# Substitutions in a nanobody directed at an Allobacillus competence protein

Target, the competence protein from Allobacillus: MTSRSIQKIQHYTINAKTLMICPDVDPHQCLIYEGEDLYLCESTSFDIVDQSCMSRGTTLDGRRQAVKSILENKHKPPIPIDTEKGLIFMPTKIMRDIECAWISYNHLHTVNAHPDDPSISNITFANGITYEALVSKKQLTKQIVMAGHVFGHFKKGSFLG

Starting nanobody, numbered sequentially along the chain: QVQLVESGGGLVQAGGSLRLSCAASGFTFSSRTMAWYRQAPGKQRELVAAINSSGITIYADFVKGRFTISRGNAKNTVYLQMNSLSVEDTAVYYCATKLPDSSGDSSSYWGQGTQVTVSS

In silico complex, binder last:
């Protein structure tokens, strides 16, 4: 499909189908990729992610602090949104940057540098959807490695024998 | 110096057509998603259409097949073909993009806009 229609919404909660949350050119709203659907949500990326954390019992800041205790790298830690379902999202910037986008670790399939600009990545999700992320392949690969460690930690910590 | 310069606006009767152009300079045009926004008096600026570097397009719901975004990478220009115009399409139309800056952050860039006025 080479063309998609955007549906406007007021509120959004991250779920198992969520691929990414992308600040629009006006970053007080975000494009949301969910499965094959595309929404325009009238909220900042921070507020969408924080509300998604709060709907599951804690704040985004609280989850960030928990992950920082797990990781040596404290700059831009990936955030577990739903530890039972294993939903982890990787920020492209520090989380309070209004331009911060959030990319699903679970759905991410490939990452390639844009041939014309290495500061940009062409990413592909498992369902074939593609996106031009304003983050380098190097930076996103570092996020993927950290997300893998976070995923392993919470699976180990919730081990039931 | 990043510049986005819109042209092609004007007065048109309902049912008519206009073709907007946005000439871009000062950045690697071929790598960037380009977008058209519009702002009617008293309303917030709203996304109309966007096209990525591979030619994949998205459109706001209200477009309903009437507008087509396209790009000419050799000319560093993005276009918006607007057909079947109605009075509700009256607005200033802006070309826009996001670029990474030297600090690793991103910044939004907007043209000055071109007025589209649809008379009944």
């Amino acid at each position: 499909m080479t063309s998609r229609s955007i549906q406007k919404i007021q509120h959004y909660t991250i779920n198992a189908k969520t691929l990414m949350i992308c600040p629009d050119v006006d970053p007080h709203q975000c494009l949301i990729y969910e499965g094959e659907d595309l929404y325009l949500c009238e909220s900042t990326s921070f507020d969408i992610v924080d509300q998604s954390c709060m709907s599951r019992g804690t704040t985004l800041d609280g989850r960030r602090q928990a992950v920082k205790s797990i990781l040596e790298n404290k700059h831009k830690p990936p955030i577990p949104i739903d530890t039972e379902k294993g939903l982890i999202f990787m920020p492209t910037k520090i989380m309070r940057d209004i331009e911060c986008a959030w990319i699903s670790y679970n759905h991410l399939h490939t990452v390639n540098a844009h041939p014309d600009d290495p500061s940009i990545s062409n990413i592909t999700f498992a369902n074939g959807i593609t996106y031009e992320a304003l983050v380098s392949k190097k930076q996103l690969t570092k996020q993927i490695v950290m997300a893998g460690h976070v995923f392993g930690h919470f699976k180990k910590g919730s081990f039931l024998g | 110096q990043v510049q986005l310069v819109e042209s092609g606006g004007g007065l048109v009767q309902a049912g008519g057509s206009l073709r907007l152009s946005c000439a871009a300079s000062g950045f690697t045009f071929s790598s960037r998603t380009m977008a058209w926004y519009r702002q009617a008096p008293g309303k917030q600026r709203e996304l109309v259409a966007a096209i990525n570097s591979s030619g994949i397009t998205i459109y706001a719901d209200f477009v309903k097949g009437r507008f087509t975004i396209s790009r000419g990478n050799a000319k560093n220009t993005v276009y918006l073909q607007m057909n079947s115009l109605s009075v509700e399409d009256t607005a200033v139309y802006y070309c826009a993009t996001k670029l990474p800056d030297s600090s690793g952050d991103s910044s939004s860039y907007w043209g000055q806009g071109t007025q589209v006025t649809v008379s009944s």

All structures and effects on binding are computed, and none has been measured experimentally.

## I58R and Y59T

In the nanobody's CDR2, I58 rests against target I6 and L38, while Y59 contacts target S3 and forms backbone hydrogen bonds with target R4 and I6. With I58R and Y59T, the predicted interaction is greatly weakened, so the starting design remains the template, the design that receives the next substitutions. No reliable binding mode emerges. Placing a charge against hydrophobic side chains is a plausible cause, although the two effects cannot be separated.

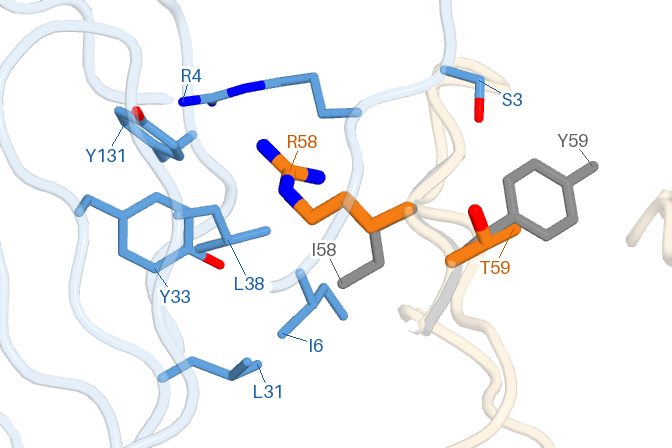
I58R and Y59T near target S3, R4, I6 and L38, with old side chains in gray, new ones in orange and target residues in blue. In every panel, a dashed line is a polar contact in that particular model; only those that persist from model to model count as bonds in the text.

## S30Y

S30 in CDR1 hydrogen-bonds to target D116. The S30Y candidate is predicted to be a far worse binder. Its position on the target is uncertain, but tyrosine may be too long to reproduce serine's bond.

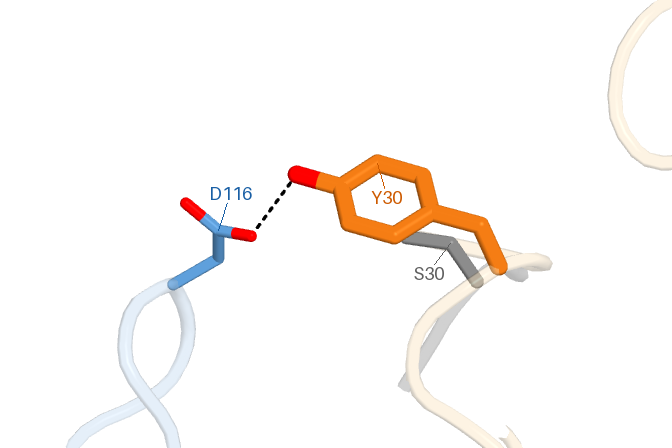
S30Y beside target D116.

## S53D and K98V

S53 in CDR2 hydrogen-bonds to target H114 and E132. K98 in CDR3 forms a salt bridge with target E99, bonds to the backbone of target P23 and D24, and lies against target V25 and L134. The double substitution is expected to lose much of the template's affinity. No dependable complex is obtained, and either change could be responsible: aspartate brings like charge toward target E132, and valine cannot form the salt bridge.

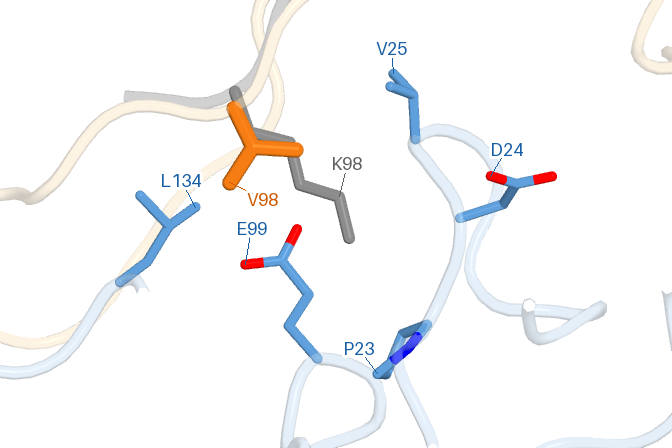
K98V among target P23, D24, V25, E99 and L134.

## S108N

S108 in CDR3 sits against target V25 and hydrogen-bonds to its backbone. The S108N candidate is a much weaker predicted binder than the template. It cannot be placed with confidence, perhaps because the larger amide does not fit where the hydroxyl does.

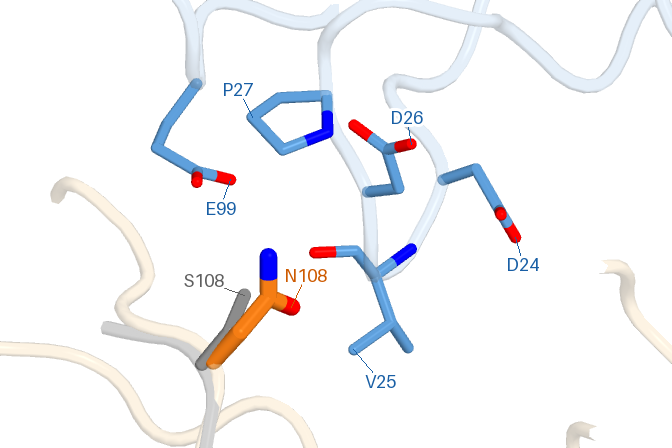
S108N, laid onto the template's pose, near target D24, V25 and D26.

## R32W

R32 in CDR1 leans on target I120. In the predictions, R32W looks like a large step backward. No well-defined pose shows why, though a rigid indole may be a poor replacement for a flexible cation near acidic target residues.

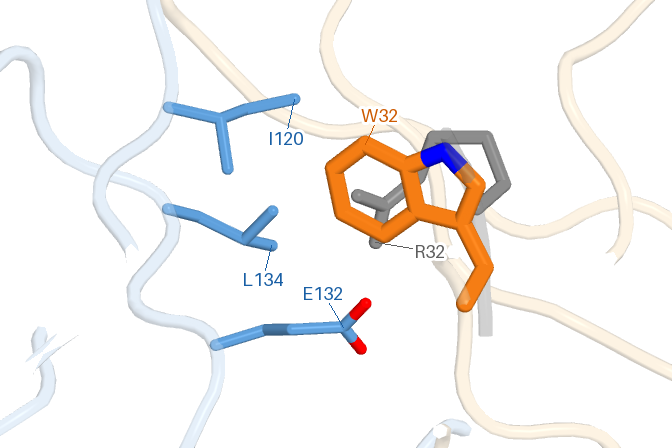
R32W near target I120, E132 and L134.

## R32Q

The same arginine, in contact with target I120, now becomes glutamine. According to the model, R32Q probably lowers affinity sharply, and the binding mode is again unresolved. Since both an aromatic and a smaller polar residue fare badly, arginine's charge or reach seems to matter.

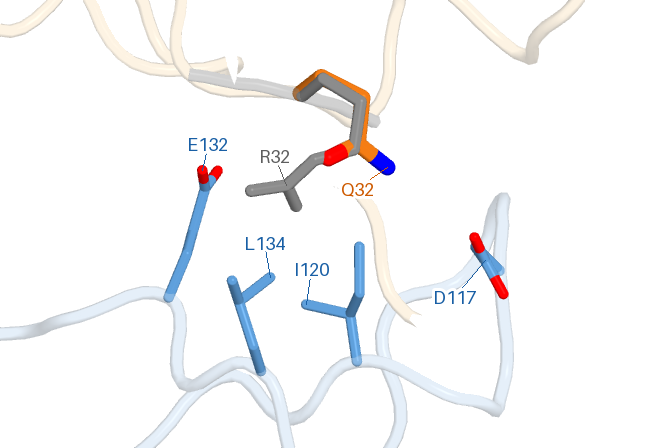
R32Q near target D117, I120 and E132.

## T28Y and N52H

T28 in CDR1 only grazes target D116, as N52 in CDR2 does target E132. With T28Y and N52H, the modelled interaction is severely weakened. No trustworthy pose results. Either ring might crowd the interface, but the slight original contacts do not explain the loss.

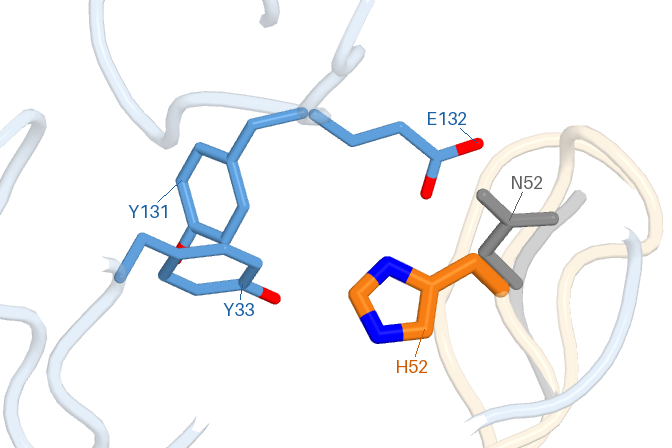
N52H, laid onto the template's pose, near target Y33, Y131 and E132.

## S31H

S31 in CDR1 lies against target H114. The prediction marks S31H as probably a far worse binder. Its placement is unreliable, and one possible reading is that this site lacks room for an imidazole.

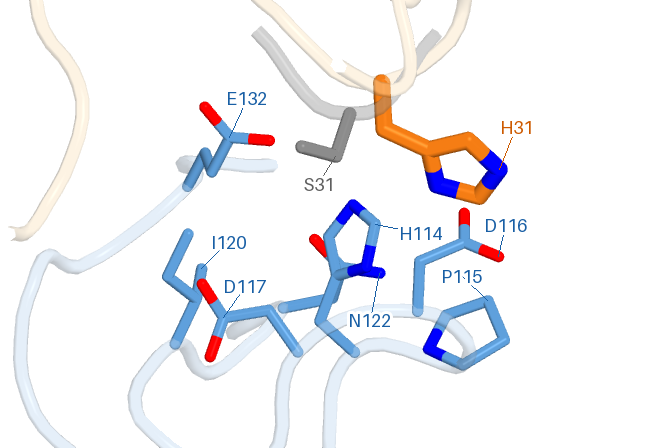
S31H near target H114, D116 and I120.

## I56N

I56 in CDR2 makes only glancing contact with target T2 and T130. The I56N candidate is expected to gain affinity, and it becomes the template. N56 rests on target M1 and hydrogen-bonds to the backbone of target T2, while binder T57 gains a bond to target S3. An amide appears to suit this backbone edge better than a hydrocarbon does. The gain comes despite lost hydrogen bonds from binder D61 and G104 to target S5 and K93, respectively, and lost packing of binder Y37 against target D24.

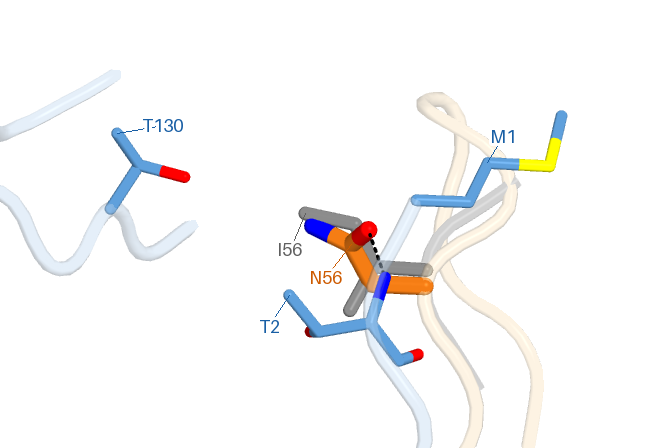
I56N beside target M1, T2 and T130.

## N56T

The newly installed N56, which engages target M1 and T2, is exchanged for threonine. This candidate is a weaker predicted binder than the template, so asparagine stays. T56 scarcely reaches target T2, suggesting that polarity is insufficient without asparagine's length and geometry.

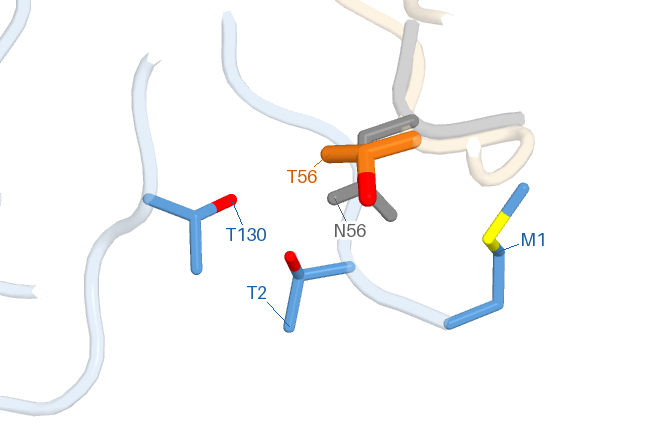
N56T beside target M1, T2 and T130.

## T57Y and D101E

T57 in CDR2 pairs its backbone with target R4 and T2 and makes further hydrogen bonds to target T2 and S3. D101 in CDR3 merely brushes target K93. Together, T57Y and D101E look like a step backward in the predictions. Y57 lies against target S3 but keeps only the backbone pairing with target T2, and E101 finds no steady partner. Disrupted strand pairing is a likely cause, although neither substitution is tested alone.

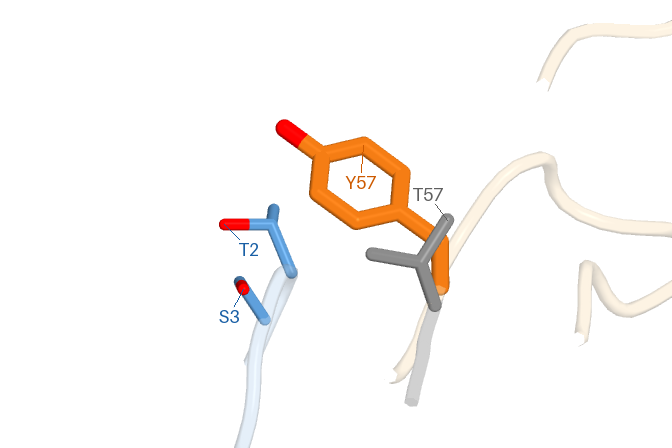
T57Y beside target T2 and S3.

## N52E and S106T

In the template, N52 in CDR2 and S106 in CDR3 make marginal contact with target E132 and E99, respectively. According to the model, N52E with S106T probably raises affinity, and both are carried forward. T106 hydrogen-bonds to target K93 and sits against target E99, and binder G104 regains its bond to target K93. E52, however, lies near the like-charged target E132, and binder S53 and T57 each lose a hydrogen bond. The new CDR3 contacts may outweigh these costs, but the gain can be assigned only to the pair.

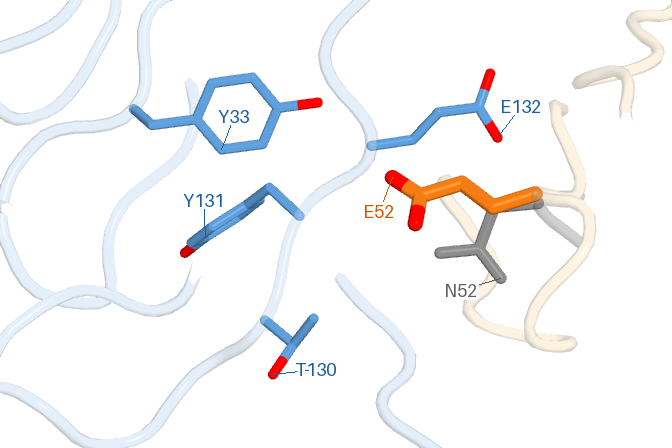
N52E near target Y33, T130, Y131 and E132.

## T97D

T97 in CDR3 lightly touches target V25. The T97D candidate is expected to lose a great deal of affinity relative to the new template. D97 makes the same faint contact, so the contacts offer no explanation. A charge at the base of CDR3 might unsettle the loop.

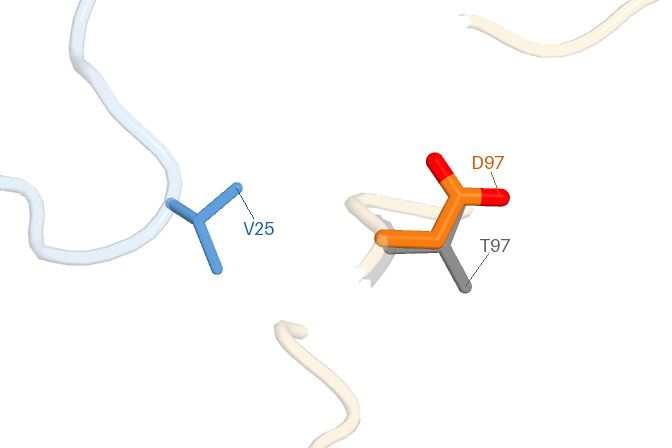
T97D beside target V25.

## S31L

Binder S31, still against target H114, becomes leucine. This candidate is a much weaker predicted binder than the template. L31 contacts target H114 and D116, and binder R32 gains a salt bridge to target D117, but binder S30 and T33 lose their hydrogen bonds to target D116 and E132. Taken with S31H, this suggests that bulk here displaces CDR1 from its polar partners.

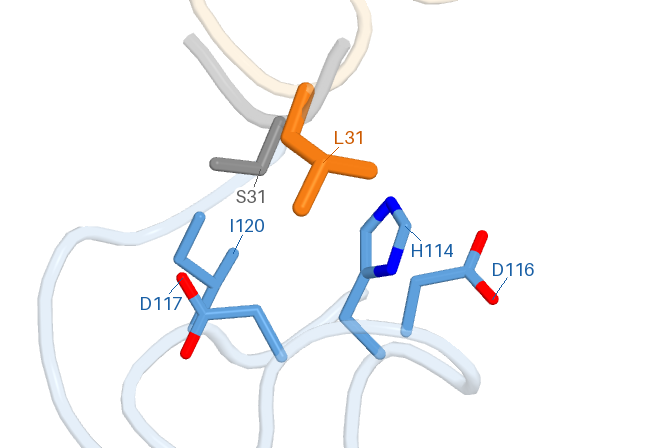
S31L near target H114, D116, D117 and I120.

## S53T and T106N

Binder S53 hydrogen-bonds to target H114 and E132, while binder T106 bonds to target K93 and contacts target E99. With S53T and T106N, the predicted interaction is weakened. T53 holds target E132 but loses the bond to target H114, and N106 touches target K93, E99 and L134 without hydrogen bonding. The added packing apparently fails to compensate for the lost bonds.

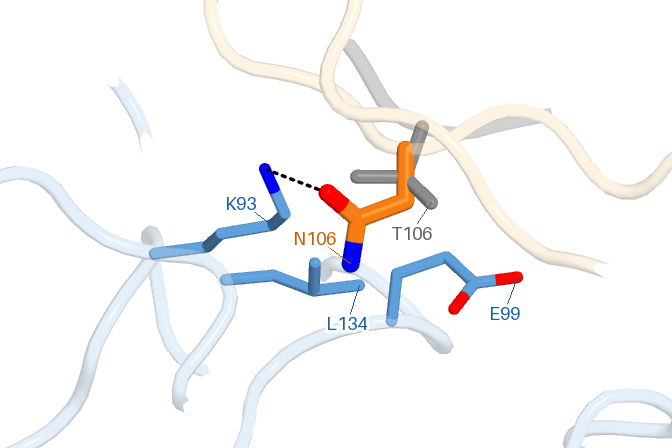
T106N among target K93, E99 and L134.

## K98G and T106N

Here T106N, at the position facing target K93 and E99, is paired with glycine in place of binder K98, which engages target P23, D24, V25, E99 and L134. The candidate is predicted to be a far worse binder. G98 retains only a faint contact with target V25, while N106 rests on target K93 and bonds through its backbone to target E99. Losing the lysine plausibly dominates, although that change is never isolated.

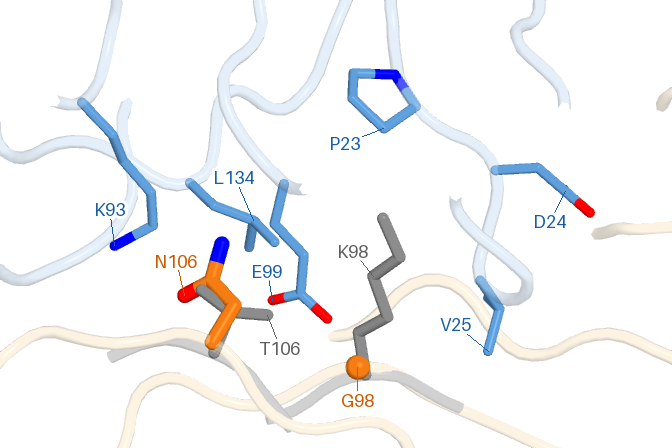
K98G and T106N near target P23, D24, V25, K93, E99 and L134.

## I56N, N52E and S106T combined

The best design carries these three substitutions and is predicted to bind far better than the starting nanobody, with a confidently modelled interface.

Final sequence: QVQLVESGGGLVQAGGSLRLSCAASGFTFSSRTMAWYRQAPGKQRELVAAIESSGNTIYADFVKGRFTISRGNAKNTVYLQMNSLSVEDTAVYYCATKLPDSSGDTSSYWGQGTQVTVSS

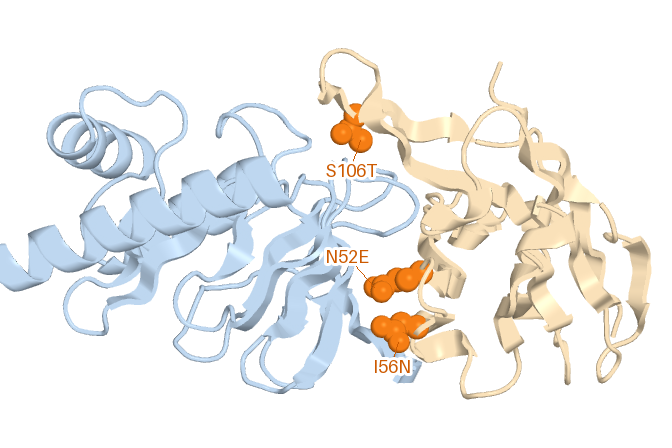
The final complex, with the target in pale blue, the nanobody in pale orange and its substituted side chains E52, N56 and T106 as orange spheres.

The predictions favor a binder that engages three regions of this target. Along the target's N-terminal strand, they favor asparagine at binder position 56, backbone pairing through T57 and Y59, and a hydrophobic I58 facing target I6 and L38. Around target H114, D116 and E132, they favor small hydroxyl residues at binder positions 30, 31, 33 and 53, together with R32, which forms a salt bridge to target E132 in the final design. Around target V25, K93 and E99, they favor a long cationic K98, threonine at 106 and a small S108, supported by framework Y37 and W110. Binder E52 is accepted alongside T106, but its own contribution is unknown.

The predictions disfavor added bulk at the closely fitted serines, replacement of R32, aspartate at binder position 97, and combinations that remove K98 or disturb the strand pairing. In these candidates, extra packing does not make up for lost hydrogen bonds.